Side-chain replacements in a minibinder against an Alkalimarinus phasin

The target is a phasin family protein from Alkalimarinus, with the sequence: MNDNLIENLTAQATSFYGPMGKINALMVSNIEKVAEFQLGAVKSYAELAMKQWKQVAEIRDIDGLKDFGASQSDVASELSQKIVEDMKALGEMGMEFKSQVEEIVAEAKNPKEETKEAPKAKAKPAAAKADAKA

The starting minibinder has the sequence: SLIGMLERIKRRKERETAEHLRAAGAIYQRGVEDPDASEDDTVRAAKRHLFAAIDSALAAILTPNAILNAEQFKGQKRVLRDEAGIDLGDDDD

Computed backbone of the complex, before any changes:
Amino acid sequence: MNDNLIENLTAQATSFYGPMGKINALMVSNIEKVAEFQLGAVKSYAELAMKQWKQVAEIRDIDGLKDFGASQSDVASELSQKIVEDMKALGEMGMEFKSQVEEIVAEAKNPKEETKEAPKAKAKPAAAKADAKA
Amino acid sequence: SLIGMLERIKRRKERETAEHLRAAGAIYQRGVEDPDASEDDTVRAAKRHLFAAIDSALAAILTPNAILNAEQFKGQKRVLRDEAGIDLGDDDD
Repeated sequence: MNDNLIENLTAQATSFYGPMGKINALMVSNIEKVAEFQLGAVKSYAELAMKQWKQVAEIRDIDGLKDFGASQSDVASELSQKIVEDMKALGEMGMEFKSQVEEIVAEAKNPKEETKEAPKAKAKPAAAKADAKA
Repeated sequence: SLIGMLERIKRRKERETAEHLRAAGAIYQRGVEDPDASEDDTVRAAKRHLFAAIDSALAAILTPNAILNAEQFKGQKRVLRDEAGIDLGDDDD
């Protein structure tokens, strides 16, 4: 009787910490991925600004002012497209993160891997047996 | 809130950009229309505003990048709460 209780408590602790460990590692990896993406985006915006600074620095006469002004609609279009692409990329990272969390939770609830998408609810690793994935 | 503060900074920088572009345009027009205007003075004055416009435009662009970053992390906290039952704290406001 007491031996079964101790084994059950140990199994619940193991199944709880295993999935939390996987989620913690996933969180760290996703933070790094988002940070690297955002640094790349900032670099791209700074590079566009440097290109514009260089073009302005090269203006020598009134015709140069006119030509610079005429090019600004193309610059605005390029920038708008880049912002949209960055928003799309961040959205895809969010969907990937959600899918990965769902996979970890499903494995915690159904450690035998019955190859079915388990219904999502409040994941309780402690409800899983000792065989729950870590 | 951080997002609210960033939005105010973004709008201020957008207004500054527009003001500088208008000033550069007005200087250009006077330089074209006035036969006594110095071309070198016109170009120099307009470029000062164009450099300032680029600086403020970059600041305006970098602010949305910070907002998207903050929203990404809020969304991930929501996923953890809704899908895994993990609550890392609510900082939605």

All structures and binding effects described here come from computation, and only experiments could confirm them.

The first design changes binder Glu39 to Asp, Asn69 to Lys and Gln76 to Glu, and predicted affinity stays level with that of the starting sequence, which remains the baseline. Asp39 still rests on target Ile62, giving up a hydrogen bond to its backbone but also moving away from the like charge of target Asp61. Lys69 only grazes the target, as the asparagine does. Glu76 preserves the hydrogen bond to target Asn30 and the contact with target Phe97.

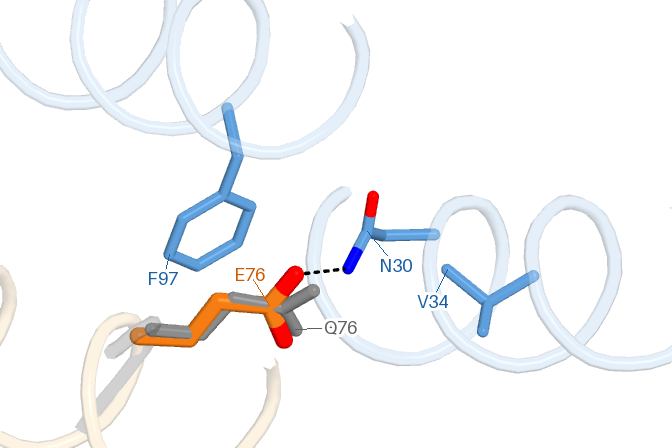
Binder Gln76 to Glu beside target Asn30, Val34 and Phe97, with the old side chain gray, the new one orange and target residues blue. Throughout, dashed lines are the polar contacts of just the one model drawn; the text goes by what most predictions agree on, which may be fewer bonds.

With Glu39 to Phe, Ile54 to Trp and Gln76 to Trp in the binder, computed binding goes down sharply. No reliable bound arrangement emerges, so the new contacts are unknown. In the baseline, binder Ile54 sits among target Ala49, Gln52, Trp53 and Val56. A tryptophan may be too large there, although any of the three aromatic side chains could be responsible.

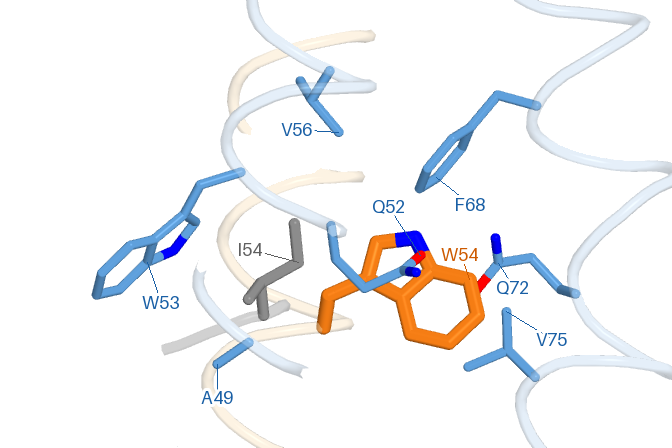
Binder Ile54 to Trp, overlaid on the baseline pose near target Ala49, Gln52, Trp53 and Val56.

The binder replacements Lys47 to Leu, Asn69 to Thr and Gln72 to Tyr are strongly disfavored by the calculation. Lys47 donates hydrogen bonds to the backbone of target Val56, Ala57 and Ile59, where a helix gives way to a loop. Leucine retains some packing but cannot supply these bonds. Their loss plausibly outweighs the new hydrogen bonds from Thr69 to target Gln38 and from Tyr72 to target Asn30 and the backbone of target Met93.

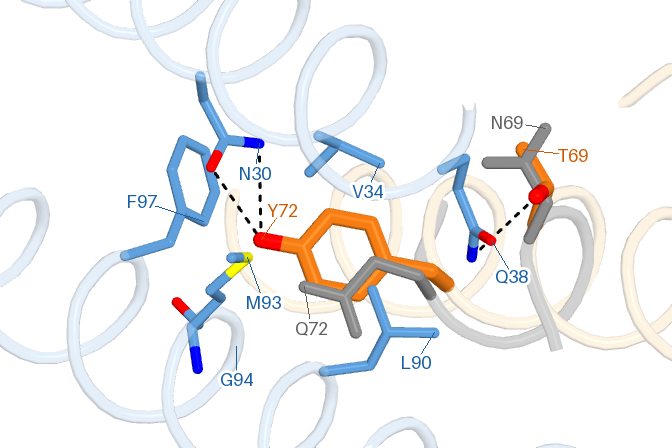
Binder Gln72 to Tyr and Asn69 to Thr, with target Asn30, Val34, Gln38 and Met93.

Changing binder Ala46 to Lys, Glu83 to Arg and Ala84 to Lys greatly decreases predicted affinity. The calculation cannot place this binder with confidence, which leaves the cause open. In the baseline, Ala46 lies against target Leu65, and Ala84 just reaches target Ile23, Val101 and Val105. Long charged side chains may suit these nonpolar surroundings poorly.

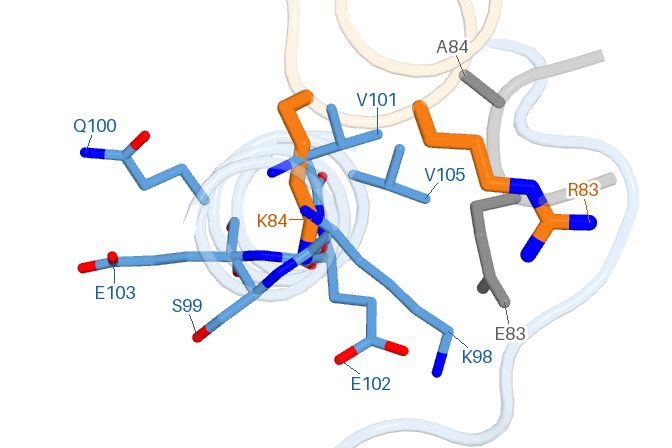
Binder Glu83 to Arg and Ala84 to Lys, overlaid on the baseline pose near target Lys98, Val101, Glu102 and Val105.

A design with binder Arg15 to Glu, Gly25 to Ala and Gln72 to Tyr leaves computed binding essentially unchanged. Positions 15 and 25, on the first helix, make no lasting contact with the target. Tyr72 exchanges the glutamine's hydrogen bond to the backbone of target Leu90 for one to target Asn30, and spreads onto target Met93 and Gly94. The ring appears tolerated, which points to Leu47 or Thr69 as the source of the earlier loss.

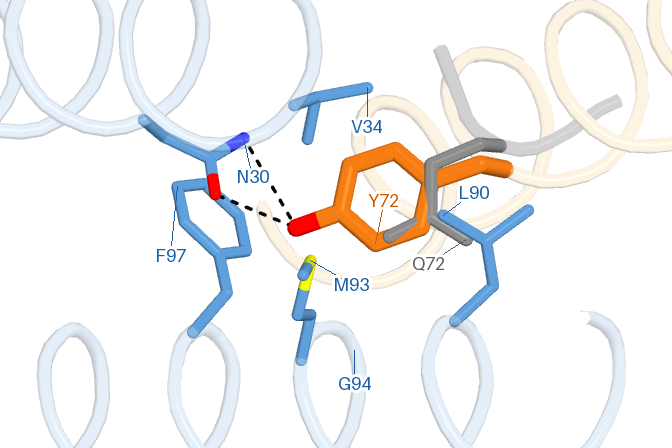
Binder Gln72 to Tyr among target Asn30, Val34, Leu90, Met93 and Gly94.

When binder Gln72 goes to Ile, Leu80 to Ile and Glu83 to Arg, predicted affinity holds steady. Ile72 touches target Leu90 without the former hydrogen bond. Ile80 trades target Val101 for target Ile23, which binder Ile86 no longer reaches. Arg83 turns a like-charge encounter with target Glu102 into a salt bridge, but approaches the positive charge of target Lys98, so the electrostatic effects may cancel.

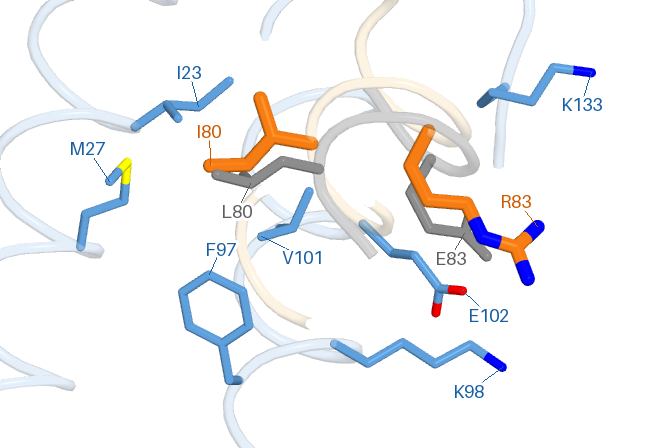
Binder Glu83 to Arg and Leu80 to Ile, with target Ile23, Met27, Phe97, Lys98 and Glu102.

The next design combines binder Leu50 to Val, Ile54 to Phe, Ile61 to Phe and Gln72 to Ile, and computed binding falls steeply. Val50 keeps the leucine's partners, and Ile72 lies on target Val34 and Leu90. Phe54, however, loses target Ala49 and Val56, while Phe61 leaves target Tyr45 for target Ile83. Binder Asp55 also loses its hydrogen bond to target Trp53, and binder Leu58 and Leu62 shed some packing. The rings may disturb the fit along this whole stretch of helix.

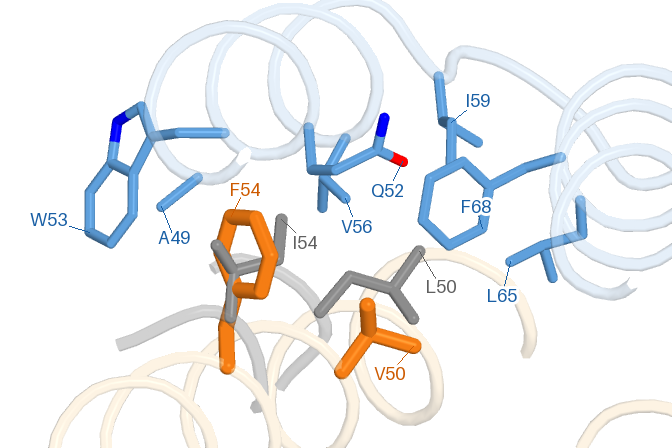
Binder Ile54 to Phe and Leu50 to Val, with target Ala49, Gln52, Trp53, Val56 and Phe68.

Binder Phe51 to Leu, Leu68 to Gly and Asn69 to Ser are together neither favored nor disfavored by the calculation. Leu51 still covers target Trp53 and Val56, though no longer target Ala57. Gly68 gives up the leucine's packing against target Met87 and Leu90, while Ser69 gains a hydrogen bond to target Gln38. The lost contacts may matter little, or the gains may offset them.

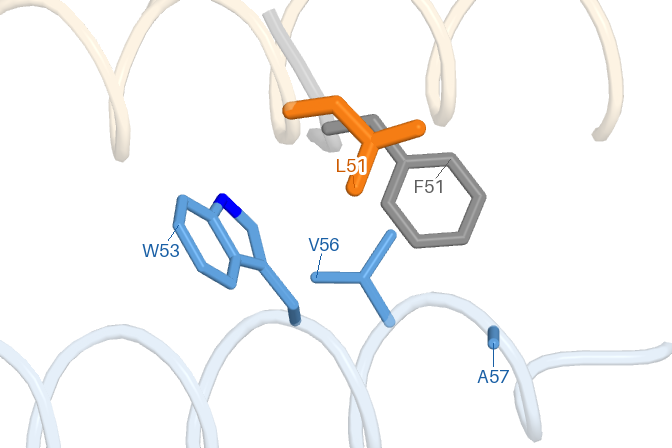
Binder Phe51 to Leu beside target Trp53, Val56 and Ala57.

With binder Glu39 to Asp, Val43 to Phe, Leu62 to Glu and Leu80 to Arg, predicted affinity decreases greatly. The modelled complex is too uncertain to read. In the baseline, Val43 fits against the target loop and helix from Ile59 to Ile62, Leu62 meets target Val42 and Tyr45, and Leu80 meets target Met27, Phe97 and Val101. Crowding at the loop and charge on the hydrophobic patches are both plausible causes.

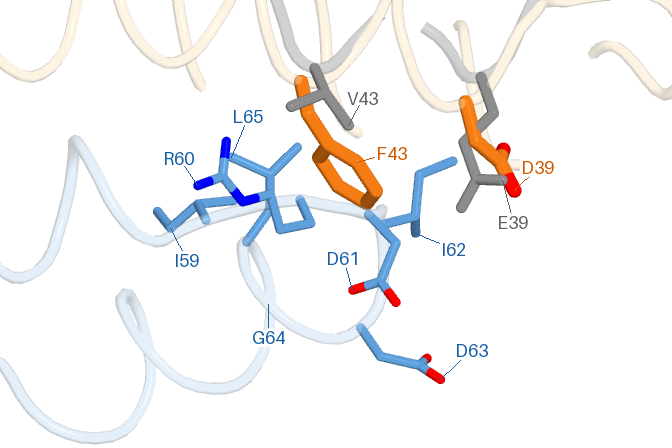
Binder Val43 to Phe and Glu39 to Asp, overlaid on the baseline pose near target Ile59, Arg60, Asp61 and Ile62.

Changing binder Phe51 to His, Gln76 to Lys and Val79 to Ala makes no clear difference to computed binding. His51 keeps the phenylalanine's partners and adds a hydrogen bond to the backbone of target Trp53. Ala79 retains target Phe97 and Lys98 but falls short of target Val101. Lys76 bonds to target Asn30 just as glutamine and glutamate do, suggesting that reach and hydrogen bonding count for more than charge here.

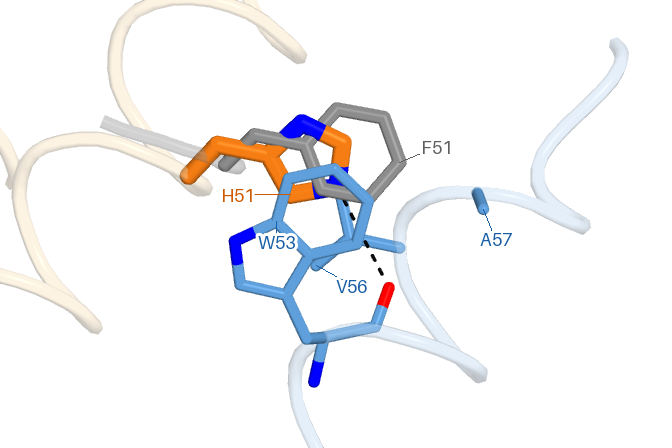
Binder Phe51 to His beside target Trp53, Val56 and Ala57.

A design carrying binder Asn65 to Leu, Ala70 to Leu and Glu83 to Val increases predicted affinity and replaces the starting sequence as the baseline. Binder Leu65 packs against target Gln38 instead of hydrogen bonding to it, and still touches target Tyr45. Leu70 stays clear of the interface. Val83 removes a negative charge beside target Glu102 and adds nonpolar contact with target Val101 and Val105. Less repulsion and more hydrophobic burial probably help, but the contributions cannot be separated.

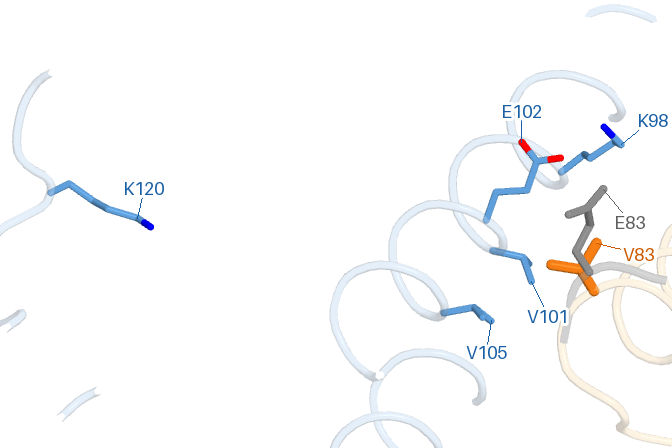
Binder Glu83 to Val, with target Lys98, Val101, Glu102 and Val105.

On this baseline, binder Phe51 to Arg, Pro64 to His, Asn69 to Val and Gln72 to Tyr make computed binding go up, and all four are carried forward. Val69 shifts contact from target Gln38 to target Val34. Tyr72 extends beyond that valine to target Leu90, Met93 and Gly94 and hydrogen bonds to target Asn30. Arg51 retains only target Trp53. His64 merely brushes target Ile83, but removing a proline may steady the binder's long helix. Since Tyr72 brings no gain in an earlier design, the benefit probably depends on its companions or on the changed baseline.

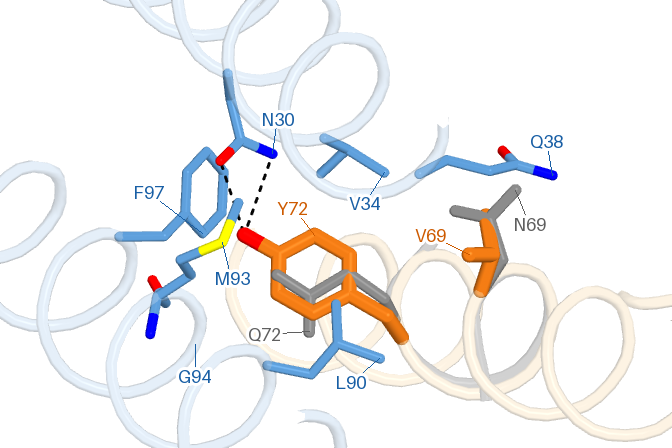
Binder Gln72 to Tyr and Asn69 to Val, with target Asn30, Val34, Gln38, Leu90 and Met93.

The combination of binder Tyr28 to Arg, Glu39 to Pro, Leu50 to Arg and Leu65 to Pro is disfavored by the calculation. Arg28 and Pro39 both lose target Ile62, and Arg50 brings a charge against the nonpolar target Val56 and Phe68. Pro65 moves from target Phe37 and Ala41 to target Val42 and Tyr45. It may also bend the helix, which would be consistent with binder Gln76 losing its hydrogen bond to target Asn30.

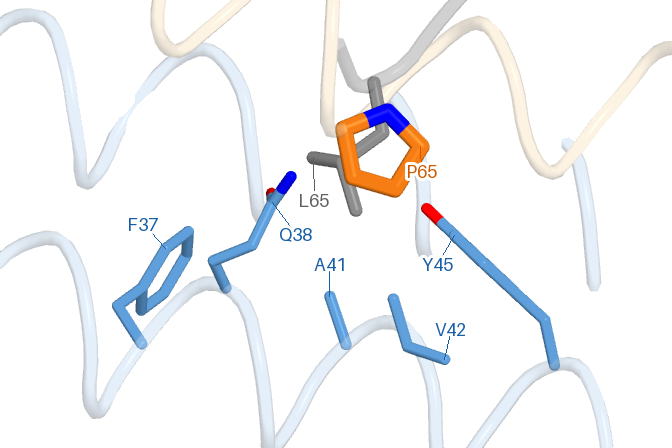
Binder Leu65 to Pro among target Phe37, Gln38, Ala41, Val42 and Tyr45.

After binder Lys47 to Tyr, Leu58 to Lys, Leu62 to Ile and Leu88 to Val, computed binding goes far down. Tyr47 touches target Val56 and Ala57 but makes none of the lysine's backbone hydrogen bonds, echoing the design with Leu47. Lys58 loses target Tyr45, and Ile62 loses both that ring and target Val42, so poorer central packing is another likely cause. Val88 forfeits only a glancing contact with target Met27.

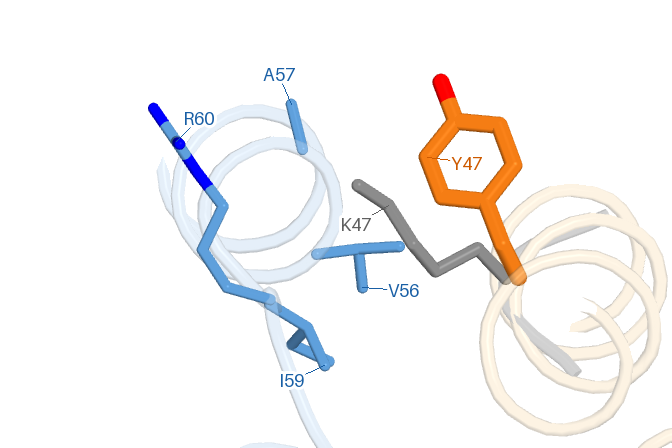
Binder Lys47 to Tyr beside target Val56, Ala57, Ile59 and Arg60.

With binder Gly4 to Ala, Arg51 to Phe, Leu68 to Pro and Val83 to Glu, predicted affinity decreases. Ala4 lies off the interface, and Phe51 regains target Val56 and Ala57. Pro68 touches target Met87 and Leu90 but may distort the helix, as binder Leu65 slips off target Phe37 and Gln38. Glu83 forms a salt bridge with target Lys98, yet loses target Val101 and restores the like charge beside target Glu102, which may add to the cost.

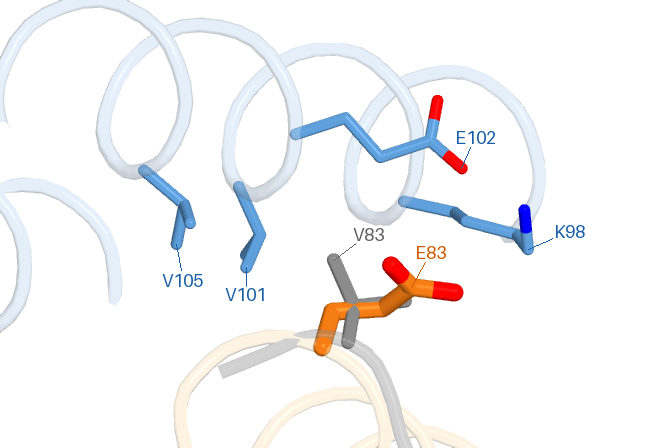
Binder Val83 to Glu, with target Lys98, Val101, Glu102 and Val105.

Binder Ala37 to Val, Arg51 to Phe, Asp55 to Pro and Glu71 to Arg leave computed binding about where it is, and the baseline stands. Neither position 37 nor position 71 engages the target. Phe51 again reaches target Val56 and Ala57, while Pro55 loses the aspartate's hydrogen bond and most of its contact with target Trp53. These effects may balance, although the contacts do not explain why the helix tolerates this proline.

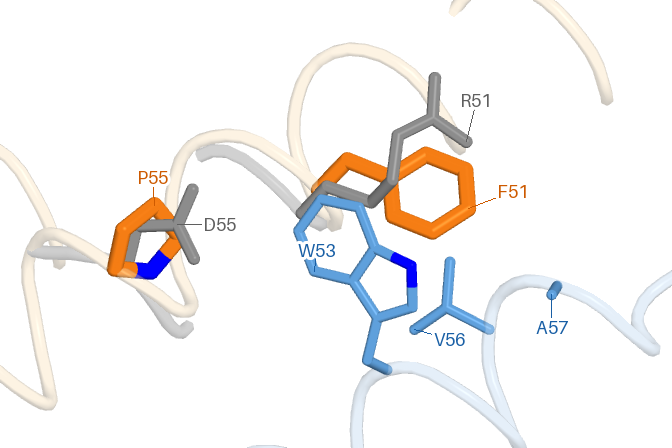
Binder Arg51 to Phe and Asp55 to Pro, with target Trp53, Val56 and Ala57.

The best design overall thus carries Phe51 to Arg, Pro64 to His, Asn65 to Leu, Asn69 to Val, Ala70 to Leu, Gln72 to Tyr and Glu83 to Val. Its interface is modelled with confidence, and its predicted affinity is far above that of the start.

Its sequence is: SLIGMLERIKRRKERETAEHLRAAGAIYQRGVEDPDASEDDTVRAAKRHLRAAIDSALAAILTHLAILVLEYFKGQKRVLRDVAGIDLGDDDD

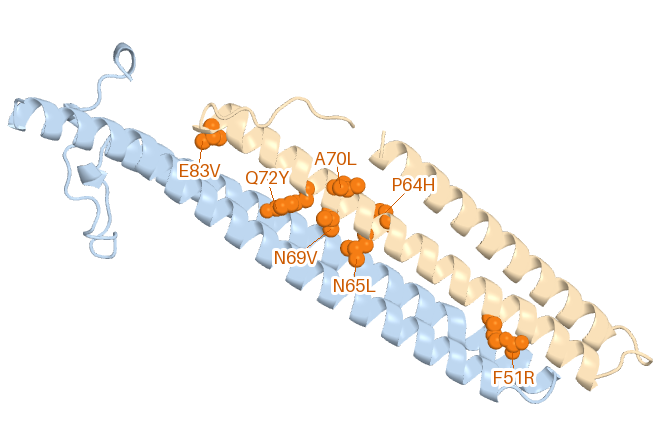
The whole final complex, with the target pale blue, the binder pale orange and side chains that differ from the start as orange spheres.

Against this target, the predictions favor a long helix with a largely aliphatic face. Binder Val43, Ala46, Leu50, Ile54, Leu58, Ile61, Leu62 and Leu80 supply much of the packing, and Lys47 appears to anchor the helix to the target backbone at Val56, Ala57 and Ile59. The favored combinations add modest nonpolar side chains at binder positions 65, 69 and 83, place a tyrosine at 72 between target Asn30 and Met93, and remove the proline at 64. Binder position 76 accepts long polar side chains that reach target Asn30, and position 51 accepts varied ones against target Trp53.

The calculation disfavors designs that replace binder Lys47, put aromatic bulk at 43, 54 or 61, introduce charge at 46, 50, 58, 62 or 80, or place proline at 65 or 68. It also appears to prefer valine to an acidic residue opposite target Glu102. Because every replacement is tested alongside others, each of these preferences remains an inference.